# Reading an antibody interface with YbeY, round by round

The target is the endoribonuclease YbeY from Gammaproteobacteria: MDLQWQVTSRADCPSDDSIRRWAAAALLTDTADPESEVVTIRIVDEEEMLQANGEFRGKHKATNVLSFPADLPAEIELEYLGDILICAPVVQSELRLQRKSVDAHWSHMVIHGMLHLQGYDHIDEQQAGIMEGLETQILARLGFPDPYCSDLTVSVTAVHTTDEVKQS

The starting binder is an antibody Fv, with heavy and light variable domains: VH: QVQLQQPGAELVKPGASVKLSCKASGYNFADPDMNWVKQRPGQGLEWIGNIDPFYGETNYNEKFKRKATLTVDTSSSTAYMQLSSLTSDDSAVYYCVREIQWDDIINYWGQGTLVTVSA VL: DIVMTQAAPSVSVTPGESVSISCRSSKSLQNKYGRVFLYWFLQRPGQSPQLLIYRASNRLSGVPDRFSGSGSGTAFTLRISRVEAEDVGVYYCLQDMHEPITFGAGTKLELK

Structure prediction before any mutation:
Amino acid sequence: MDLQWQVTSRADCPSDDSIRRWAAAALLTDTADPESEVVTIRIVDEEEMLQANGEFRGKHKATNVLSFPADLPAEIELEYLGDILICAPVVQSELRLQRKSVDAHWSHMVIHGMLHLQGYDHIDEQQAGIMEGLETQILARLGFPDPYCSDLTVSVTAVHTTDEVKQS
Amino acid sequence: QVQLQQPGAELVKPGASVKLSCKASGYNFADPDMNWVKQRPGQGLEWIGNIDPFYGETNYNEKFKRKATLTVDTSSSTAYMQLSSLTSDDSAVYYCVREIQWDDIINYWGQGTLVTVSA
Amino acid sequence: DIVMTQAAPSVSVTPGESVSISCRSSKSLQNKYGRVFLYWFLQRPGQSPQLLIYRASNRLSGVPDRFSGSGSGTAFTLRISRVEAEDVGVYYCLQDMHEPITFGAGTKLELK
Repeated sequence: MDLQWQVTSRADCPSDDSIRRWAAAALLTDTADPESEVVTIRIVDEEEMLQANGEFRGKHKATNVLSFPADLPAEIELEYLGDILICAPVVQSELRLQRKSVDAHWSHMVIHGMLHLQGYDHIDEQQAGIMEGLETQILARLGFPDPYCSDLTVSVTAVHTTDEVKQS
Repeated sequence: QVQLQQPGAELVKPGASVKLSCKASGYNFADPDMNWVKQRPGQGLEWIGNIDPFYGETNYNEKFKRKATLTVDTSSSTAYMQLSSLTSDDSAVYYCVREIQWDDIINYWGQGTLVTVSA
Repeated sequence: DIVMTQAAPSVSVTPGESVSISCRSSKSLQNKYGRVFLYWFLQRPGQSPQLLIYRASNRLSGVPDRFSGSGSGTAFTLRISRVEAEDVGVYYCLQDMHEPITFGAGTKLELK
């Protein structure tokens, strides 16, 4: 896989090598030559993400990750999957509020974006189950915990509302 | 399995206020936005607004900005909508509707609460 | 506000036949990337609305293939072939490209 790496954000983000490894782990090999696949991942600030999300989804807010699947003619030899934008300030804010592992959370953002580029979606519970299951499997192969559940039955809602987990 | 539980009915008097609840389960309450939709009997649907449970930020349809107040209680996974200064025009079914995580399309609907405003 | 117009308030169809339901918007619902912000919901009697078609033409999992959506820009159509009794209800179009989110007035499908 050929990763086109771009950084326009001033916020901290993982290394190029980490992003490449996580993106490669998310590339499904059942249909295409994985060595020929090309993806662009751009790490952006909030202003750039807000503009892109407004133009692409009609939402006037910054989000953590946004995927733009490619629309290239089949005659093009390059197997371009598309672009992924990741908003480093938003991801960093989520890390501080949720106290997640830096690599686990960033890896999840990359994997999520890569699965979207490959045609996965989560519009209903059946689609979401398939996509989230793939995310969890890929994360587990990389050594990361399941992002959608907890081994302890602590309220996930309480974790997301404060810097500390509130007991429910 | 995503579930949104709403009370079936509320009977209220004109001029009063009512606070409608929507208890969520089966997902991480803080991640997707919660929306509220009004349906008058035999009539169409109107979007009231949404709330981001993580940040507490709200976005309202201008028609409802002085009528509805959206809040959340993350410790109980419950969204609330308060309707103020009730009139007969407020008699309707009110749905909470969760957005699909990552995509922001509304899809998971509560069963709705029938609000009846009568003297 | 974007006005969503479903010109027919109701339609009657013989079971097994086909029907089309129209929806028009007062502004284009297609952005420069080709993404379409038009959705179709069905509300069966006594039930909450349920999403059938997203982005004008994509069926949710579990929606029968006799439902199909088409259209772009400002004009959209939901086609239901081989209509069955379970298809009875009110069909709404919705747009979420422009705030506030707005719905069509609904088209009630009835069996003859």

Numbering runs sequentially along each chain, without an antibody numbering scheme. All structures and binding changes here come from computation, not experiment.

The site includes a target helix carrying E55, F56 and R57, followed by a loop with K59 and K61. Helical H108 and H112 and a second loop, D121 to D124, also meet the antibody. Heavy-chain CDR3 reaches between these features, with light-chain CDR1 beside E55 and F56 and light-chain CDR2 beside the second loop. Each round is compared with the parent sequence, the best design so far.

## Round 1

Is heavy-chain N107Y with light-chain R55I, S61Q and D96F beneficial, detrimental or neutral? Detrimental, by prediction, so the parent stays.

In the parent, light-chain R55 and D96 form salt bridges with target D121 and K59, and S61 hydrogen-bonds to target D124. Heavy-chain N107 only grazes target I123. The variant has no reliable pose. Removing several polar contacts together may be too costly, though no single substitution can be blamed.

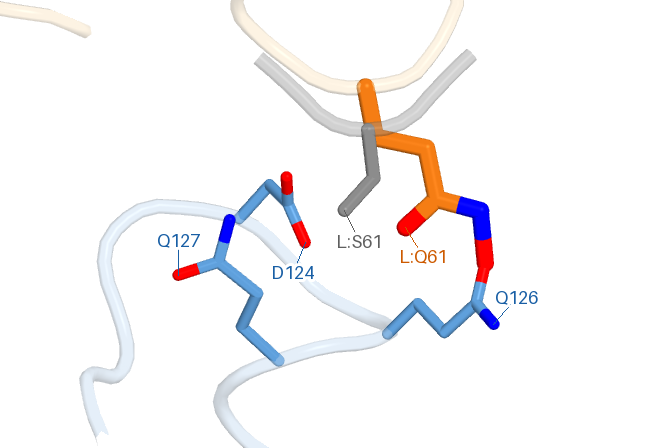
Light-chain S61Q near target D124, Q126 and Q127, with the old side chain gray, the new one orange and target residues blue. The close-ups each come from a single predicted structure, whose polar contacts are dashed; the text follows the consensus of the predictions, so the two can differ.

## Round 2

Could heavy-chain D104R and light-chain R55H boost binding? No, they are predicted to reduce it.

Heavy-chain D104 pairs with target R57 and lies against K59, so arginine would bring positive charge into a positive patch. Light-chain histidine, shorter and mostly uncharged, is a poor stand-in for the arginine pairing with target D121. Both explanations are inferences, since the variant cannot be placed confidently.

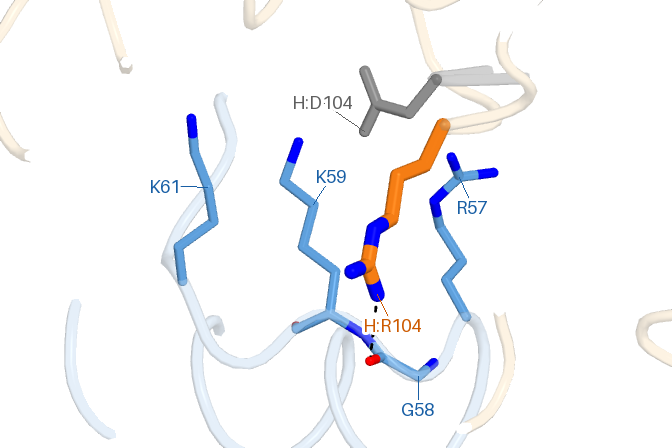
Heavy-chain D104R near target R57, K59 and K61.

## Round 3

Does heavy-chain D31Q with light-chain F37L, Y54D and L60I improve recognition? No, predicted recognition is about the same, and the parent is kept.

The pose shifts, yet light-chain L37 still rests on target R57, and I60 on target I123 and D124. Light-chain D54 keeps the tyrosine's contact with target I123 but sits near the like-charged D121. Heavy-chain position 31 trades a faint touch on target H160 for one on Q98, and heavy-chain D103 leaves target I123. Small gains and losses may cancel.

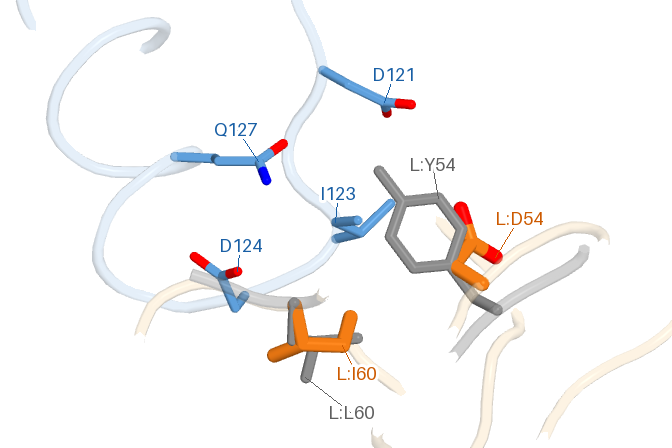
Light-chain L60I and Y54D near target D121, I123 and D124.

## Round 4

Would you call heavy-chain N28F and D103S with light-chain Y54L and L60W beneficial, detrimental or neutral? Strongly detrimental, the prediction says.

In the parent, heavy-chain N28 contacts target V156, while heavy-chain D103 and light-chain Y54 and L60 gather around target I123. Serine should ease repulsion from target D121, but a bulky tryptophan could crowd this corner. With no dependable pose, the cause stays open.

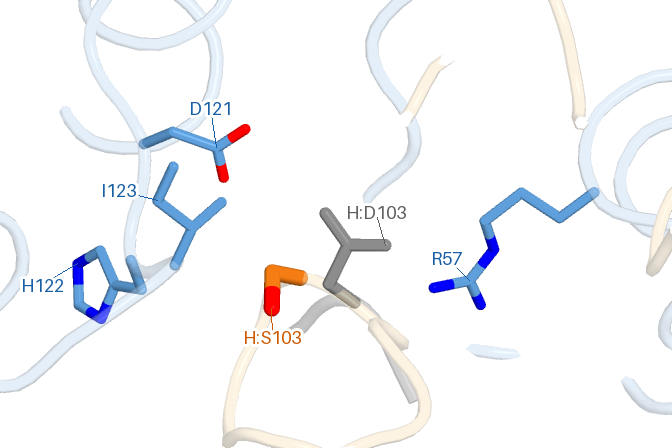
Heavy-chain D103S near target R57, D121, H122 and I123.

## Round 5

Could heavy-chain W102Y and D103Y strengthen binding? No, the model expects weaker binding.

Heavy-chain W102 lies against target H108, H112 and H122, and its backbone hydrogen-bonds to target R57. Tyrosine may fill that space less well, while a new ring at 103 needs room beside target D121 and I123. No trustworthy pose emerges to test either idea.

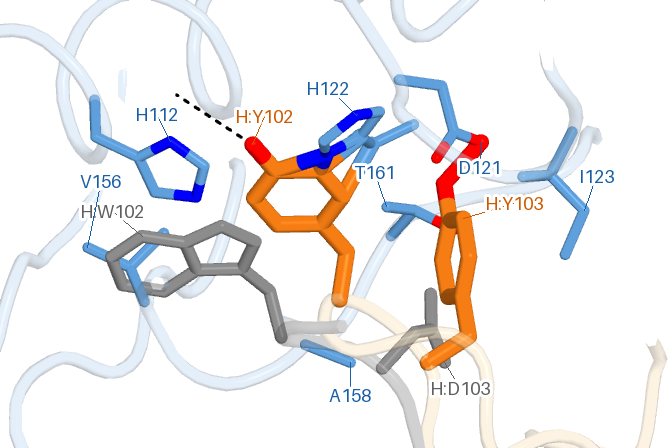
Heavy-chain W102Y and D103Y near target H112, D121, H122 and I123.

## Round 6

Do light-chain D96Q and H98Q confer better recognition? Yes, predicted recognition improves, and this variant becomes the parent sequence.

Light-chain position 96 gives up its salt bridge with target K59 and now just brushes R57. Position 98 makes no lasting contact before or after. As the pose shifts, however, heavy-chain D33 pairs with target K59 and heavy-chain D52 with target K61. The benefit may be indirect, with the lysines finding new acidic partners.

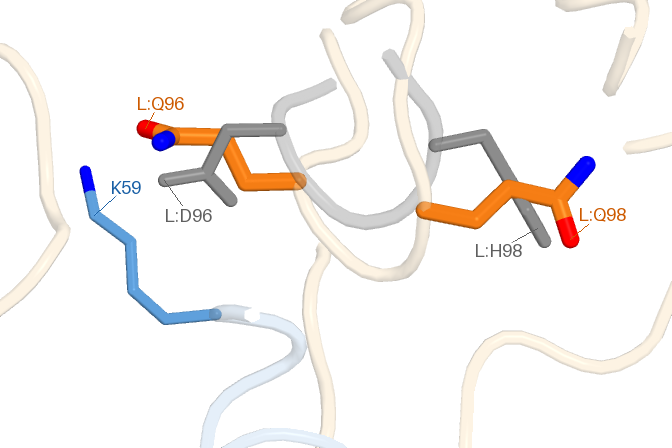
Light-chain D96Q and H98Q with target K59.

## Round 7

Are heavy-chain N28S and light-chain F37Y beneficial, detrimental or neutral? They are computed to be detrimental.

Light-chain Y37 keeps its contact with target R57, adds packing on F56 and hydrogen-bonds to the F56 backbone. But light-chain N31 loses its bond to the target E55 backbone, and light-chain Y33 comes away from E55. Heavy-chain position 28 loses only a glancing contact with target V154. A new hydrogen bond may not pay for disturbing its neighbors.

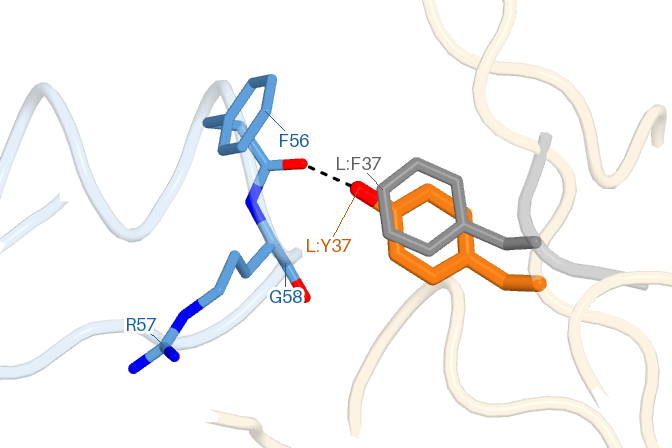
Light-chain F37Y near target F56, R57 and G58.

## Round 8

Could heavy-chain D31I, D33N and N107V with light-chain R35N boost binding? No, predicted binding falls sharply.

In the parent, heavy-chain D33 bridges target K59 and K61, D31 hydrogen-bonds to target T157, and N107 skims target I123. Light-chain R35 leans on target F56. The variant finds no convincing pose. Neutralizing the partner of both lysines is a plausible cause, though it is not tested alone.

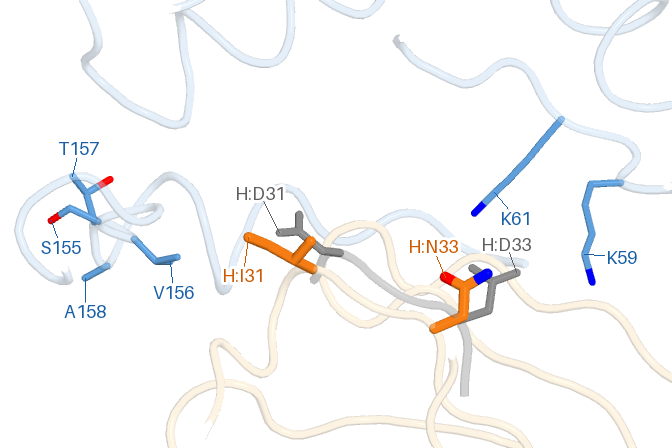
Heavy-chain D31I and D33N near target K59, K61 and T157.

## Round 9

Does heavy-chain E99K, W102R and D104N with light-chain M97H improve recognition? No, it is predicted to be far worse.

Heavy-chain E99 pairs with target K59, so lysine would turn attraction into repulsion. Arginine at 102 puts a charge where tryptophan meets target V65, M109, H112 and H122. Heavy-chain D104 and light-chain M97 make only marginal contacts in this parent, making them weaker suspects. The variant's placement is unresolved.

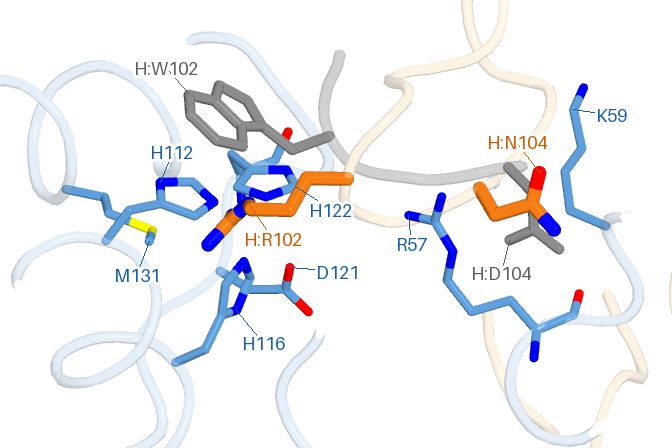
Heavy-chain W102R and D104N, laid onto the parent's pose, near target R57, K59, H112 and H122.

## Round 10

Which word fits heavy-chain D31E with light-chain F37L: beneficial, detrimental or neutral? Beneficial, as modelled, and both substitutions carry forward.

Heavy-chain E31 exchanges a hydrogen bond with target T157 for light touches on V159, H160 and T161. Light-chain L37 stays against target R57, and light-chain K32 gains packing on target E55. Leucine may let its loop settle, but F37L also appears in the level result of round 3, and these contacts do not clearly explain the gain.

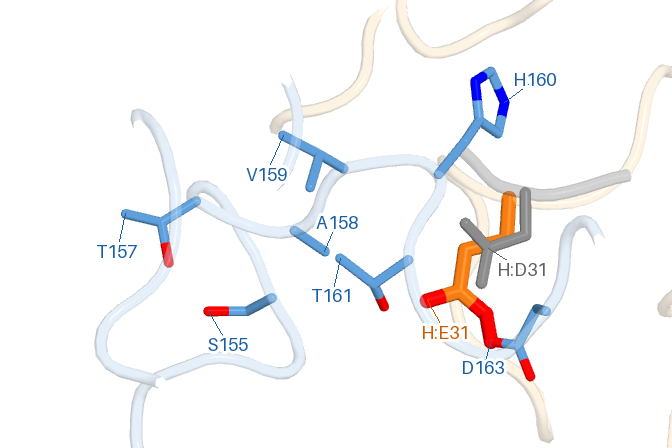
Heavy-chain D31E near target T157, V159, H160 and T161.

## Round 11

Could heavy-chain D33L and D104L tighten binding? No, a large loss is predicted.

In the current parent, heavy-chain D33 pairs with target K59 and K61, and D104 with target R57 and K59. Leucines offer these charges no partner, which may be why no credible pose remains. The separate costs are unknown.

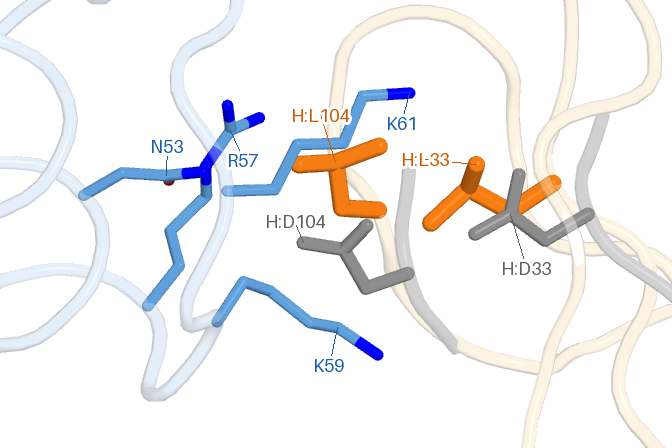
Heavy-chain D104L and D33L near target R57, K59 and K61.

## Round 12

Do heavy-chain E31Q and light-chain N31D improve recognition? No, computed recognition worsens greatly, and the pose becomes uncertain.

Heavy-chain E31 only skims target V159 to T161, and glutamine there accompanies little change in round 3. Suspicion therefore falls on light-chain N31, which hydrogen-bonds to the backbone of target E55 and F56. Aspartate lacks asparagine's hydrogen-bond donor and brings negative charge close to E55.

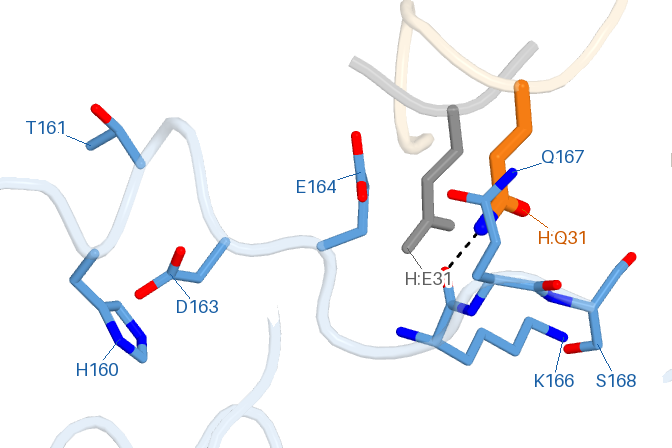
Heavy-chain E31Q near target H160, T161 and D163.

## Round 13

Is heavy-chain W102Q with light-chain Y54S, R55N and M97S beneficial, detrimental or neutral? Heavily detrimental, according to the model.

In a shifted pose, heavy-chain Q102 merely grazes target H122, where tryptophan contacts H108, H112, H122 and Y148 and bonds through its backbone to R57. Light-chain S54 hardly reaches target I123, N55 loses the salt bridge to target D121, and position 97 still just brushes target G58. Heavy-chain F54 gains packing on target E94, apparently too little to compensate.

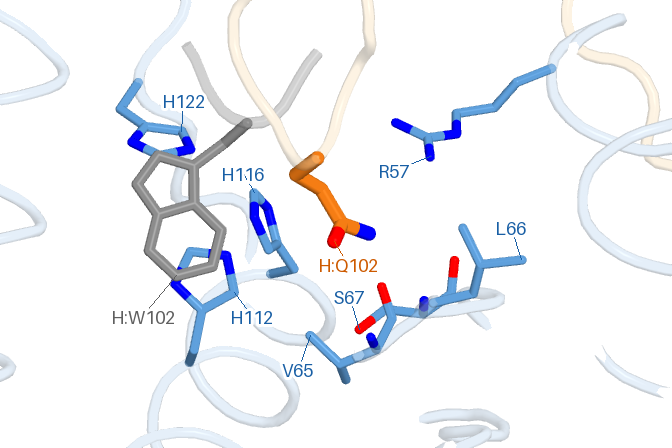
Heavy-chain W102Q near target R57, V65, H112 and H122.

## Round 14

Could heavy-chain D52R with light-chain N31Y, L37Y and E99N boost binding? No, binding is expected to be much weaker.

Heavy-chain D52 pairs with target K61, which arginine would repel. Tyrosines replace light-chain N31, bonded to the backbone of target E55 and F56, and L37, resting on target R57. Light-chain E99 has only faint contact with target G58 and K59. Repulsion and crowding are both possible, but no firm pose distinguishes them.

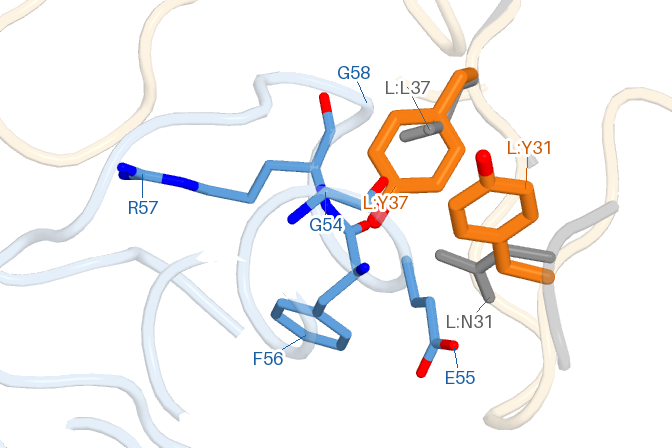
Light-chain N31Y and L37Y, laid onto the parent's pose, near target E55, F56 and R57.

## Round 15

Does heavy-chain F54L, D103S and D104G with light-chain M97R confer better recognition? Yes, predicted recognition improves, and the variant becomes the parent.

Light-chain position 97 goes from grazing target G58 to a salt bridge with E55, as light-chain K32 loses its own. Heavy-chain S103 removes a negative charge beside target D121, and G104 gives up salt bridges with target R57 and K59. Heavy-chain L54 keeps target L97 and swaps A158 for Q98. The pose shifts, pairing heavy-chain E31 with target K100 and bringing heavy-chain Y55 onto target S93 and L97.

No substitution can claim the gain alone, and D103S also appears in the much poorer round 4. Still, the charge at heavy-chain 104 is evidently dispensable here.

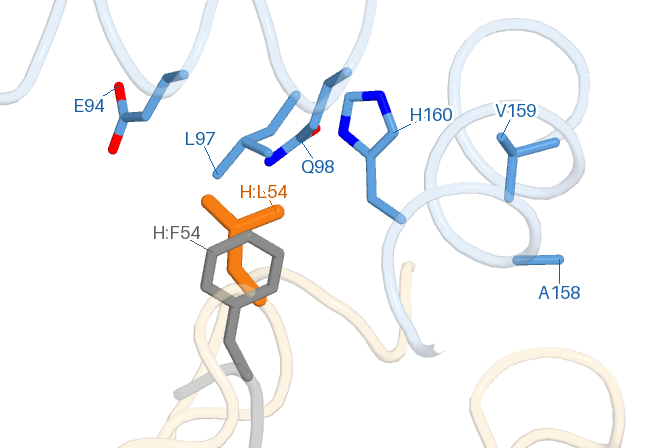
Heavy-chain F54L near target E94, L97 and Q98.

## The best design

The round 15 variant is the overall best, with a confidently modelled interface and far better predicted binding than the start. It carries heavy-chain D31E, F54L, D103S and D104G, and light-chain F37L, D96Q, M97R and H98Q.

Its sequence is: VH: QVQLQQPGAELVKPGASVKLSCKASGYNFAEPDMNWVKQRPGQGLEWIGNIDPLYGETNYNEKFKRKATLTVDTSSSTAYMQLSSLTSDDSAVYYCVREIQWSGIINYWGQGTLVTVSA VL: DIVMTQAAPSVSVTPGESVSISCRSSKSLQNKYGRVLLYWFLQRPGQSPQLLIYRASNRLSGVPDRFSGSGSGTAFTLRISRVEAEDVGVYYCLQQRQEPITFGAGTKLELK

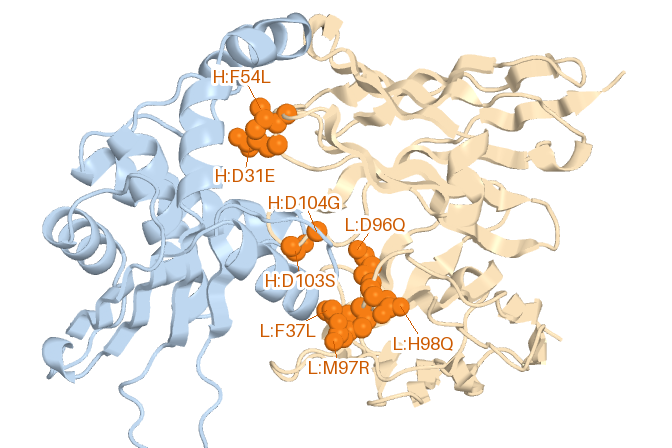
The final complex, with the target pale blue, the binder pale orange and side chains that differ from the start as orange spheres.

## What YbeY wants from a binder

Every round combines substitutions, so these preferences are inferred. The predictions favor tryptophan at heavy-chain 102, against target V65, M109 and the histidines. They favor acids at heavy-chain 33, 52 and 99 for target K59 and K61, and arginines at light-chain 55 and 97 for target D121 and E55.

Around that core, the best model uses light-chain N31 to bond the backbone of target E55 and F56, Y33 to cover those residues, and L37 to meet R57. Heavy-chain I100 and I105 and light-chain Y54 give target I123 a hydrophobic surface, while light-chain S61 hydrogen-bonds to target D124. Heavy-chain L54 and Y55 cover target L97, with E31 reaching K100. Small, uncharged residues suit heavy-chain 103 and 104 in this setting.

The predictions discourage replacing heavy-chain W102 or D33, or light-chain N31 or R55. They also weigh against tyrosine at light-chain 37 and positive charge facing target R57, K59 and K61.